Engineer: The surface this nanobody covers is a patch of helices and loops on a YdhG-like domain-containing protein, with phenylalanines set among polar and charged side chains.

The target is: MTNFENPDIEKLFLNYEDPYRTSLLAIRELIFKTARQVTGVGKLTESLKWGQPTYSTLETKSGTPIRIDRFEEKYVAIFFNCQTVLIEQFRELFPERLMFSKNRAIVLDPLQELPVRELEFCLSAALIYHKNKGFFKNK

The starting binder is: QLQLVESGGGLVQAGGSLRLSCTASGSTQFMGWFRQGPGKEREFVAVILVINGLTYYVDSVKGRFTISRDNAKNTLYLQMNSLKSEDTAVYYCAAISSDPNDVSSYWGKGTRVTVSS

This is the structural model for those sequences.
Amino acid sequence: MTNFENPDIEKLFLNYEDPYRTSLLAIRELIFKTARQVTGVGKLTESLKWGQPTYSTLETKSGTPIRIDRFEEKYVAIFFNCQTVLIEQFRELFPERLMFSKNRAIVLDPLQELPVRELEFCLSAALIYHKNKGFFKNK
Amino acid sequence: QLQLVESGGGLVQAGGSLRLSCTASGSTQFMGWFRQGPGKEREFVAVILVINGLTYYVDSVKGRFTISRDNAKNTLYLQMNSLKSEDTAVYYCAAISSDPNDVSSYWGKGTRVTVSS
């Protein structure tokens, strides 16, 4: 498990109830794992934006911020900047494997196993998005 | 700077097969095939995430196309079987470099595939 550098963020994760807390912690670990595996991402900065855990590539500026939180009554979500084409592309690639909300979120059932391989693709794409807009149909 | 060179395109009858190749001049962390049919926007065909071997395909080619990679030759392949007229397009190899000094996306010039009935 990746340690928390900010105790306020650790406290936020502990305040989520299960099954949401377990699911969000697993997504958090997958974000850090993906960042270590993808060249050019570097060290992630974990912060809060609008009360949501946020993962940014401030050193490299390689990607777009990733946010996670509960979503509606029974889900969790991974949020991306709605100005990117990421959700549109992910919806084309994974129309049956992933659920989406509008142009900003992957929606996940915290009672289901994470679709790790699909999420590794989506997170990788987000973490290097600004270095690789051409690959993701940069307009 | 990464260079991508496609080959293997040509004219083939419906039901036939072709194998496309793409040789990369350097290390990659994403590789994929895209295609652009007549009068259409460029669309995703298949992708491989090099770090974990994940492959994904657009639904219209699942079961017919296979993406693979030869690490020793630094070459990406697309085996296209049971070809249909709607597969007619220019096929582009695309990759994201894994060079820490040049993490950028690159595209080949494309190779034309024409499927006749």

How do they meet?

Analyst: All structures, and all verdicts on whether binding rises, falls or holds, are computed rather than measured. Numbering runs sequentially along each chain, not by an antibody scheme. Target Phe135 is surrounded by binder Phe30, Phe34, Val47, Ala94, Ile96 and Ser105. The binder's CDR1 and CDR3 loops reach target Thr39, while CDR2 lies against target Arg117, Glu120 and Phe121. Each step is compared with the template, meaning the best design so far.

Engineer: Would the L54N variant bind more weakly than the template, or more strongly?

Analyst: Far more weakly, by prediction. Leu54 in CDR2 rests against target Arg117, and with asparagine no reliable binding arrangement emerges. In this background, shortening the nonpolar surface beside arginine's long side chain may be the cost.

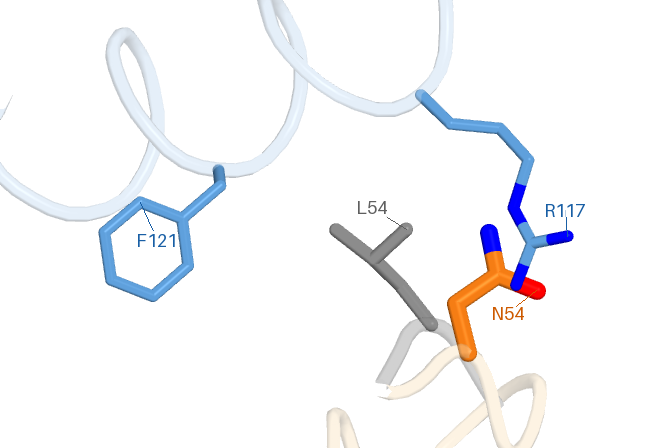
L54N is overlaid on the earlier pose, with the old side chain gray, the new one orange, and target Arg117 and Phe121 blue. Dashes in these pictures mark polar contacts in a single prediction; the discussion ignores those that don't recur across predictions.

Engineer: Can you tell me whether A94S damages the interface?

Analyst: Yes, predicted binding suffers. Ala94, at the base of CDR3, touches target Phe135. The serine variant has no dependable placement, perhaps because a hydroxyl is poorly accommodated in that nonpolar cluster.

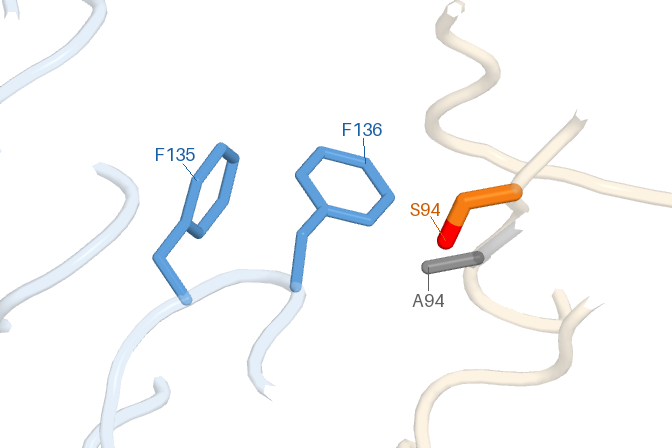
A94S is shown with target Phe135 and Phe136.

Engineer: Say whether V103S hurts or helps binding.

Analyst: It hurts, in the model. Val103 in CDR3 leans on target Thr39, and serine leaves the complex uncertain. Valine's methyl groups probably provide packing that the smaller, polar residue cannot.

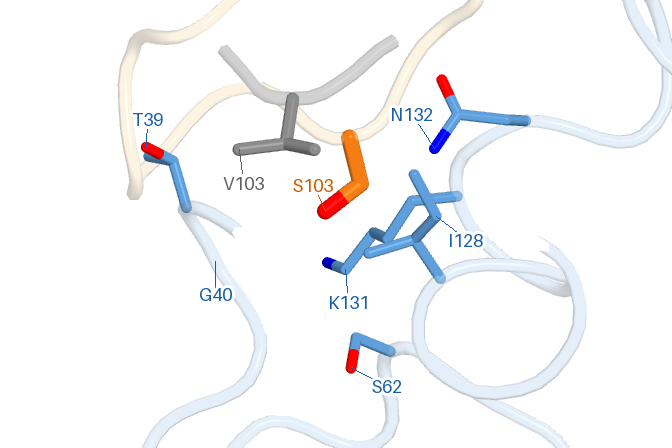
V103S is overlaid on the earlier pose near target Thr39, Gly40 and Ile128.

Engineer: What outcome would you anticipate for Q29S?

Analyst: A large predicted decline. Gln29 in CDR1 lies against target Thr39 and hydrogen-bonds to its backbone. Serine is plausibly too short to do both, though its contacts cannot be assigned with confidence.

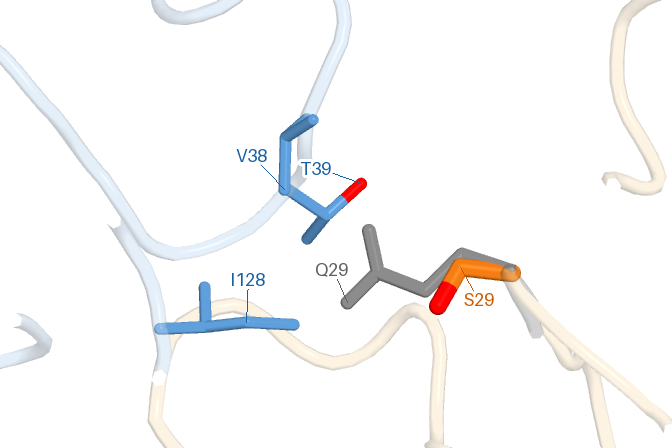
Q29S is overlaid on the earlier pose beside target Val38, Thr39 and Ile128.

Engineer: Give a verdict on L49N: tighter, looser or the same?

Analyst: About the same, as computed. Leucine and asparagine at this CDR2 position both contact target Phe121, but the binder sits differently, so they need not be interchangeable within one arrangement. The starting design remains the template.

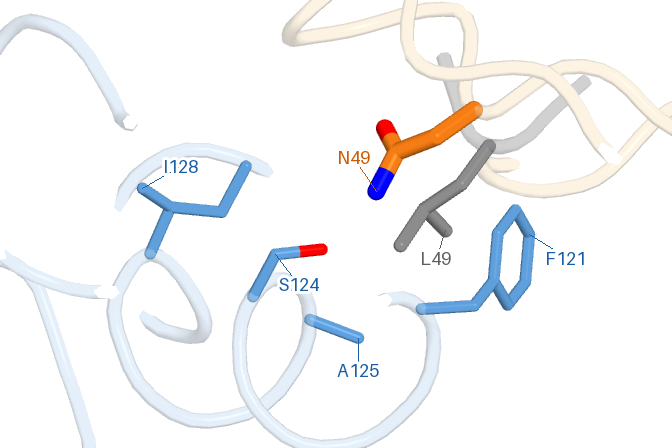
L49N is shown with the old binder laid onto the new pose, near target Phe121 and Ser124.

Engineer: Would L49G/S105L bind more weakly or more strongly?

Analyst: Much more weakly, the prediction says. Glycine removes the side chain that meets target Phe121, and leucine enlarges CDR3's Ser105, which touches target Asn132 and Phe135 and makes a backbone hydrogen bond to the former. No trustworthy complex results, and neither replacement can be blamed alone.

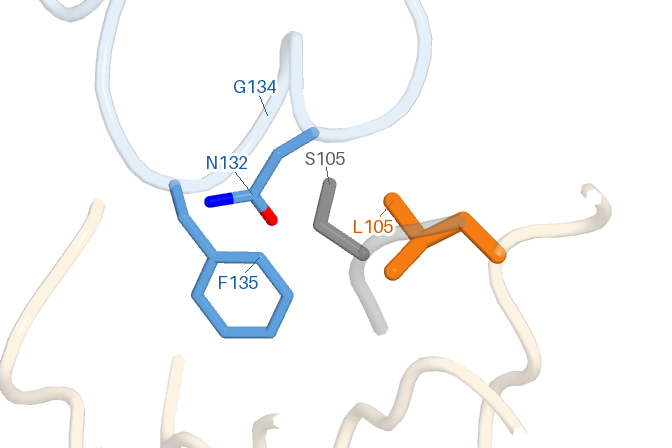
S105L is shown with target Asn132, Gly134 and Phe135.

Engineer: Does S98T damage the interface?

Analyst: Yes, binding is expected to suffer. Ser98 in CDR3 only grazes target Thr39, and the threonine variant cannot be placed reliably. So faint a contact doesn't explain the loss.

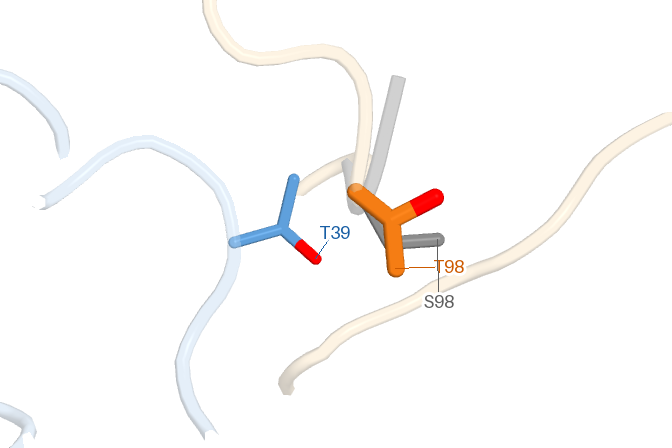
S98T is shown beside target Thr39.

Engineer: Does S105Y hurt or help?

Analyst: It hurts predicted binding badly. Binder Ser105 fits against target Asn132 and Phe135, whereas tyrosine gives no convincing fit. Its ring may be too bulky beside that target loop.

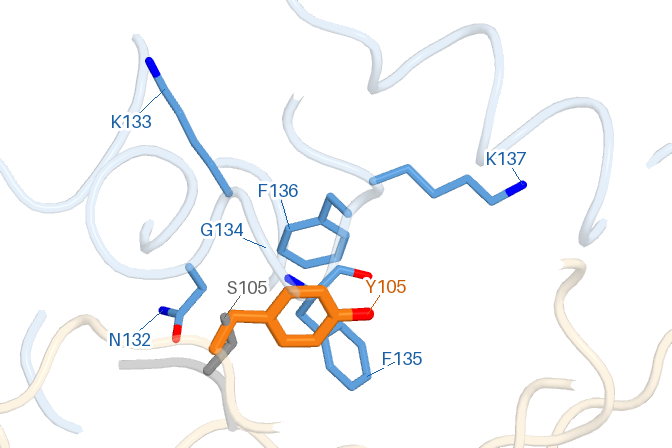
S105Y is overlaid on the earlier pose along target Asn132 through Lys137.

Engineer: What would you anticipate from Q29I?

Analyst: A decline in modelled binding, with the geometry unresolved. Isoleucine offers nonpolar surface, but its side chain cannot reproduce glutamine's hydrogen bond to the target Thr39 backbone. Together with Q29S, this suggests that both reach and polarity matter.

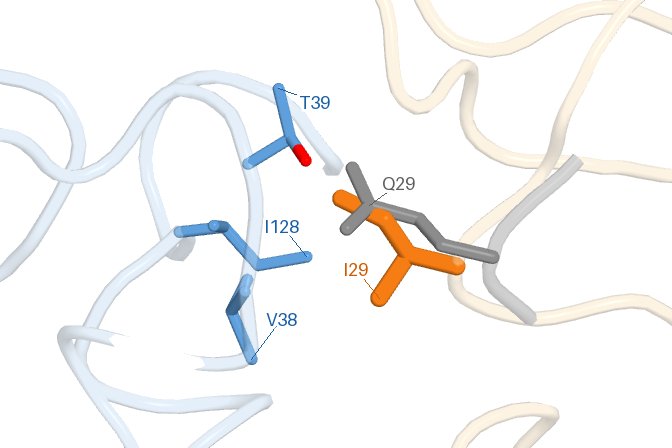
Q29I is shown with target Val38, Thr39 and Ile128.

Engineer: Your verdict on F30I/S98Y: tighter, looser or the same?

Analyst: Looser, by prediction. Phe30 in CDR1 spans target Phe121, Ser124, Ile128 and Phe135, while binder Ser98 hardly reaches target Thr39. The new contacts are uncertain. Losing the broad ring is a plausible cause, but the tyrosine may contribute too.

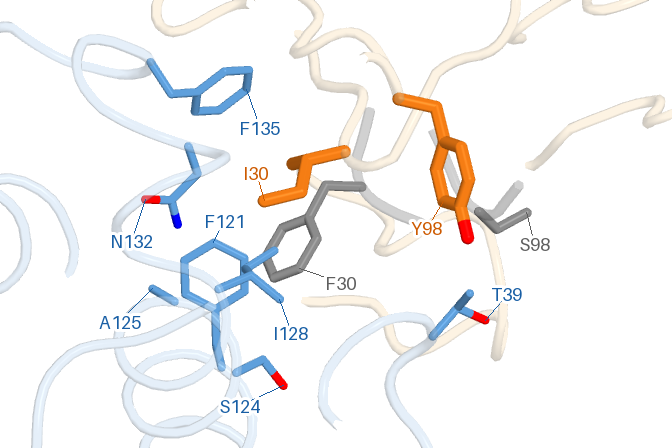
F30I/S98Y is shown with target Thr39, Phe121, Ile128 and Phe135.

Engineer: Would S105G make binding weaker or stronger?

Analyst: Weaker, according to the model, which settles on no clear arrangement. Glycine removes the small side chain beside target Asn132 and Phe135 and may loosen the hydrogen-bonded backbone. Given the tyrosine result, serine seems close to the size this spot accommodates.

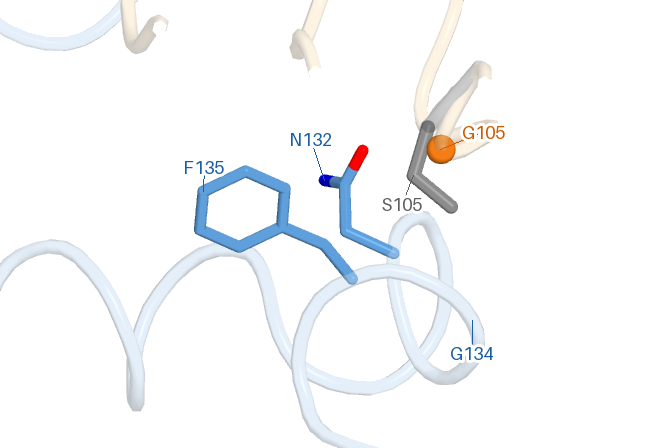
S105G is overlaid on the earlier pose near target Asn132, Gly134 and Phe135.

Engineer: Can you tell me whether S104Q damages the interface?

Analyst: No, it is predicted to benefit binding. Ser104 in CDR3 brushes target Lys131 and Asn132, and glutamine keeps only a light touch on Lys131. The contacts don't account for the gain. This variant becomes the template.

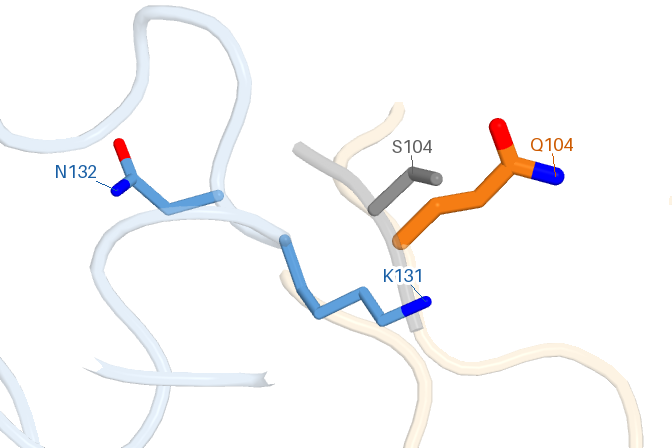
S104Q is shown with target Lys131 and Asn132.

Engineer: Say whether Q29H/F30W hurts or helps.

Analyst: It hurts greatly, as computed. In the template, Gln29 hydrogen-bonds to target Thr39, and binder Phe30 nestles among target Phe121, Ser124, Ile128, Phe135 and Phe136. The variant finds no dependable seat. Histidine might miss the bond, or tryptophan might crowd the site, but this step cannot separate them.

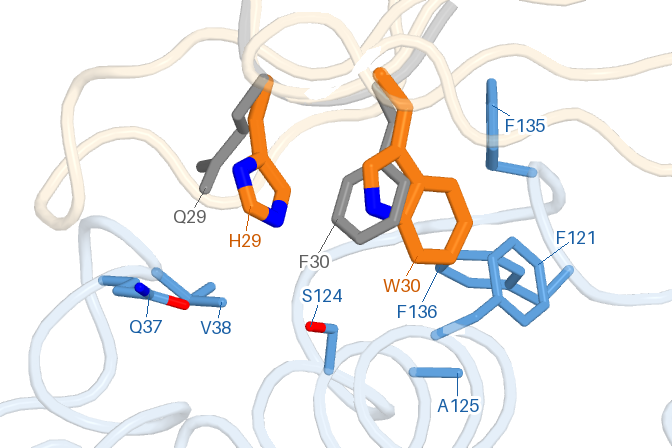
Q29H/F30W is overlaid on the earlier pose near target Val38, Phe121, Phe135 and Phe136.

Engineer: What outcome would you anticipate for L49F?

Analyst: A steep predicted decline. Binder Leu49 sits against target Phe121, and with phenylalanine the complex is poorly defined. The larger ring may not fit with the rest of CDR2 as it stands. The template still carries only S104Q.

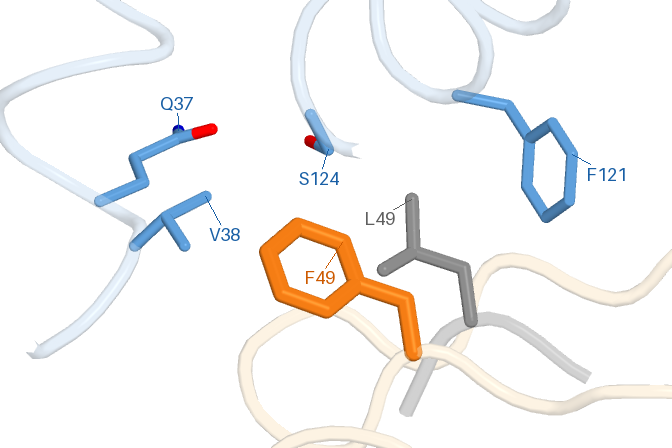
L49F is shown with target Gln37, Val38, Phe121 and Ser124.

Engineer: Give a verdict on L49F/L54N: tighter, looser or the same?

Analyst: Tighter, in the prediction, and both replacements join the template. Binder Phe49 meets target Glu120, where leucine met Phe121. Binder Asn54 stays against target Arg117 and adds hydrogen bonds to it and to Glu120, partners that suit an amide able to accept and donate.

Elsewhere, binder Thr55 gains a backbone hydrogen bond to target Arg117, and binder Phe44 gains one to target Asn138, along with contact to Phe121. Binder Phe30 and Ile96 lose their packing against target Ile128, as does binder Ser105 against target Asn132.

Each replacement alone is strongly unfavorable, although L54N alone is judged without S104Q. I infer that they depend on each other, perhaps letting CDR2 settle in a way neither permits singly.

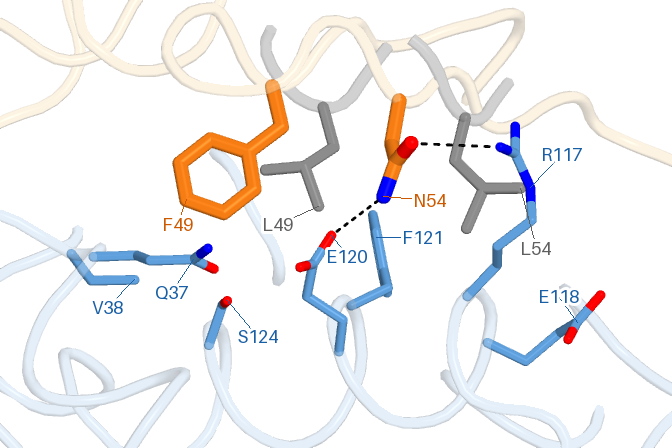
L49F/L54N is shown with target Arg117, Glu120 and Phe121.

Engineer: Would I96G/Q104E bind more weakly or more strongly?

Analyst: Far more weakly, by prediction, with no credible placement. Ile96 in CDR3 contacts target Asn132, Phe135 and Phe136, and glycine would strip away that packing. Glutamate adds a charge where binder Gln104 skims target Lys131. Losing isoleucine seems the likelier cause, but it isn't isolated.

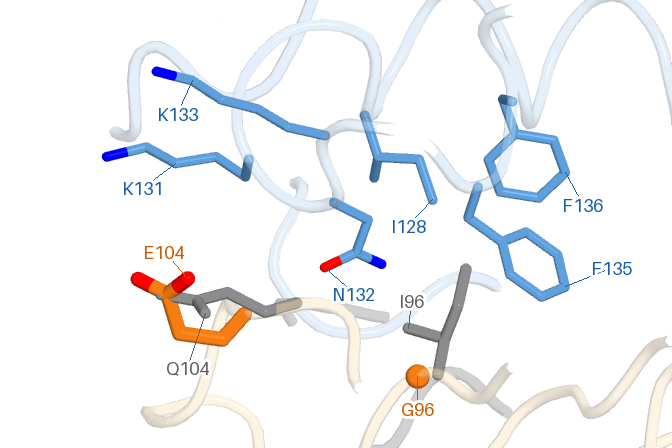
I96G/Q104E is shown with target Lys131, Asn132, Phe135 and Phe136.

Engineer: Does P100V damage the interface?

Analyst: No, binding is expected to improve, and the replacement is kept. Proline and valine at this CDR3 position both rest on target Thr39. Valine may fit better or free the backbone from proline's constraint, but the unchanged contact leaves the reason open.

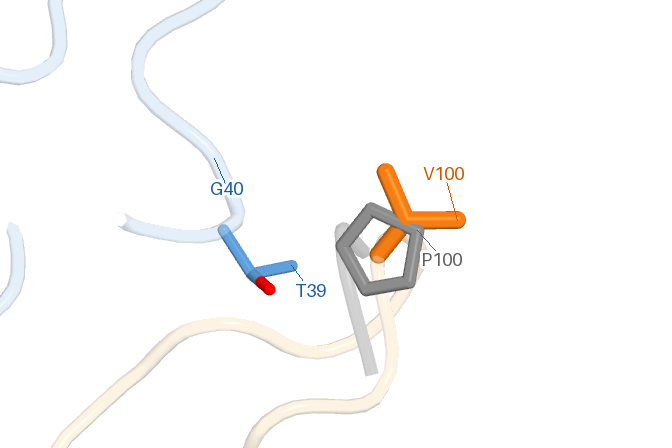
P100V is shown with target Thr39 and Gly40.

Engineer: Which design is best overall?

Analyst: The one carrying L49F/L54N/P100V/S104Q. It is predicted to bind far better than the start, with a confidently modelled interface.

Its sequence is: QLQLVESGGGLVQAGGSLRLSCTASGSTQFMGWFRQGPGKEREFVAVIFVINGNTYYVDSVKGRFTISRDNAKNTLYLQMNSLKSEDTAVYYCAAISSDVNDVQSYWGKGTRVTVSS

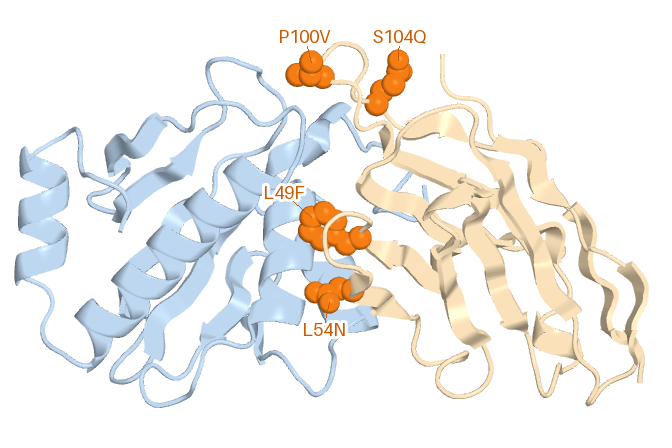
The whole complex shows the target in pale blue and the binder in pale orange, with the L49F/L54N/P100V/S104Q side chains as orange spheres.

Engineer: What does this target want from a binder?

Analyst: The predictions favor a nonpolar cradle for target Phe135, built from binder Phe30, Phe34, Val47, Ala94, Ile96 and Trp107. Around target Thr39, they favor a long hydrogen-bonding side chain, binder Gln29, with compact nonpolar support from Val100 and Val103.

Along the target helix bearing Arg117 and Glu120, they favor hydrogen bonds from binder Asn52, Thr55 and Tyr56, with Phe49 and Asn54 introduced together. In the final model Asn54 only lies against target Arg117 and Phe49 has no clear contact, so the pair's value may lie in shaping the loop. Near target Lys131, glutamine is preferred at binder position 104 and a small serine at 105.

They disfavor shortening binder Gln29 or making it nonpolar, putting serine at 94 or 103 or threonine at 98, and using either a bulky ring or glycine at 105. Changes to binder Phe30 and Ile96 also look risky, though that evidence comes only from paired replacements.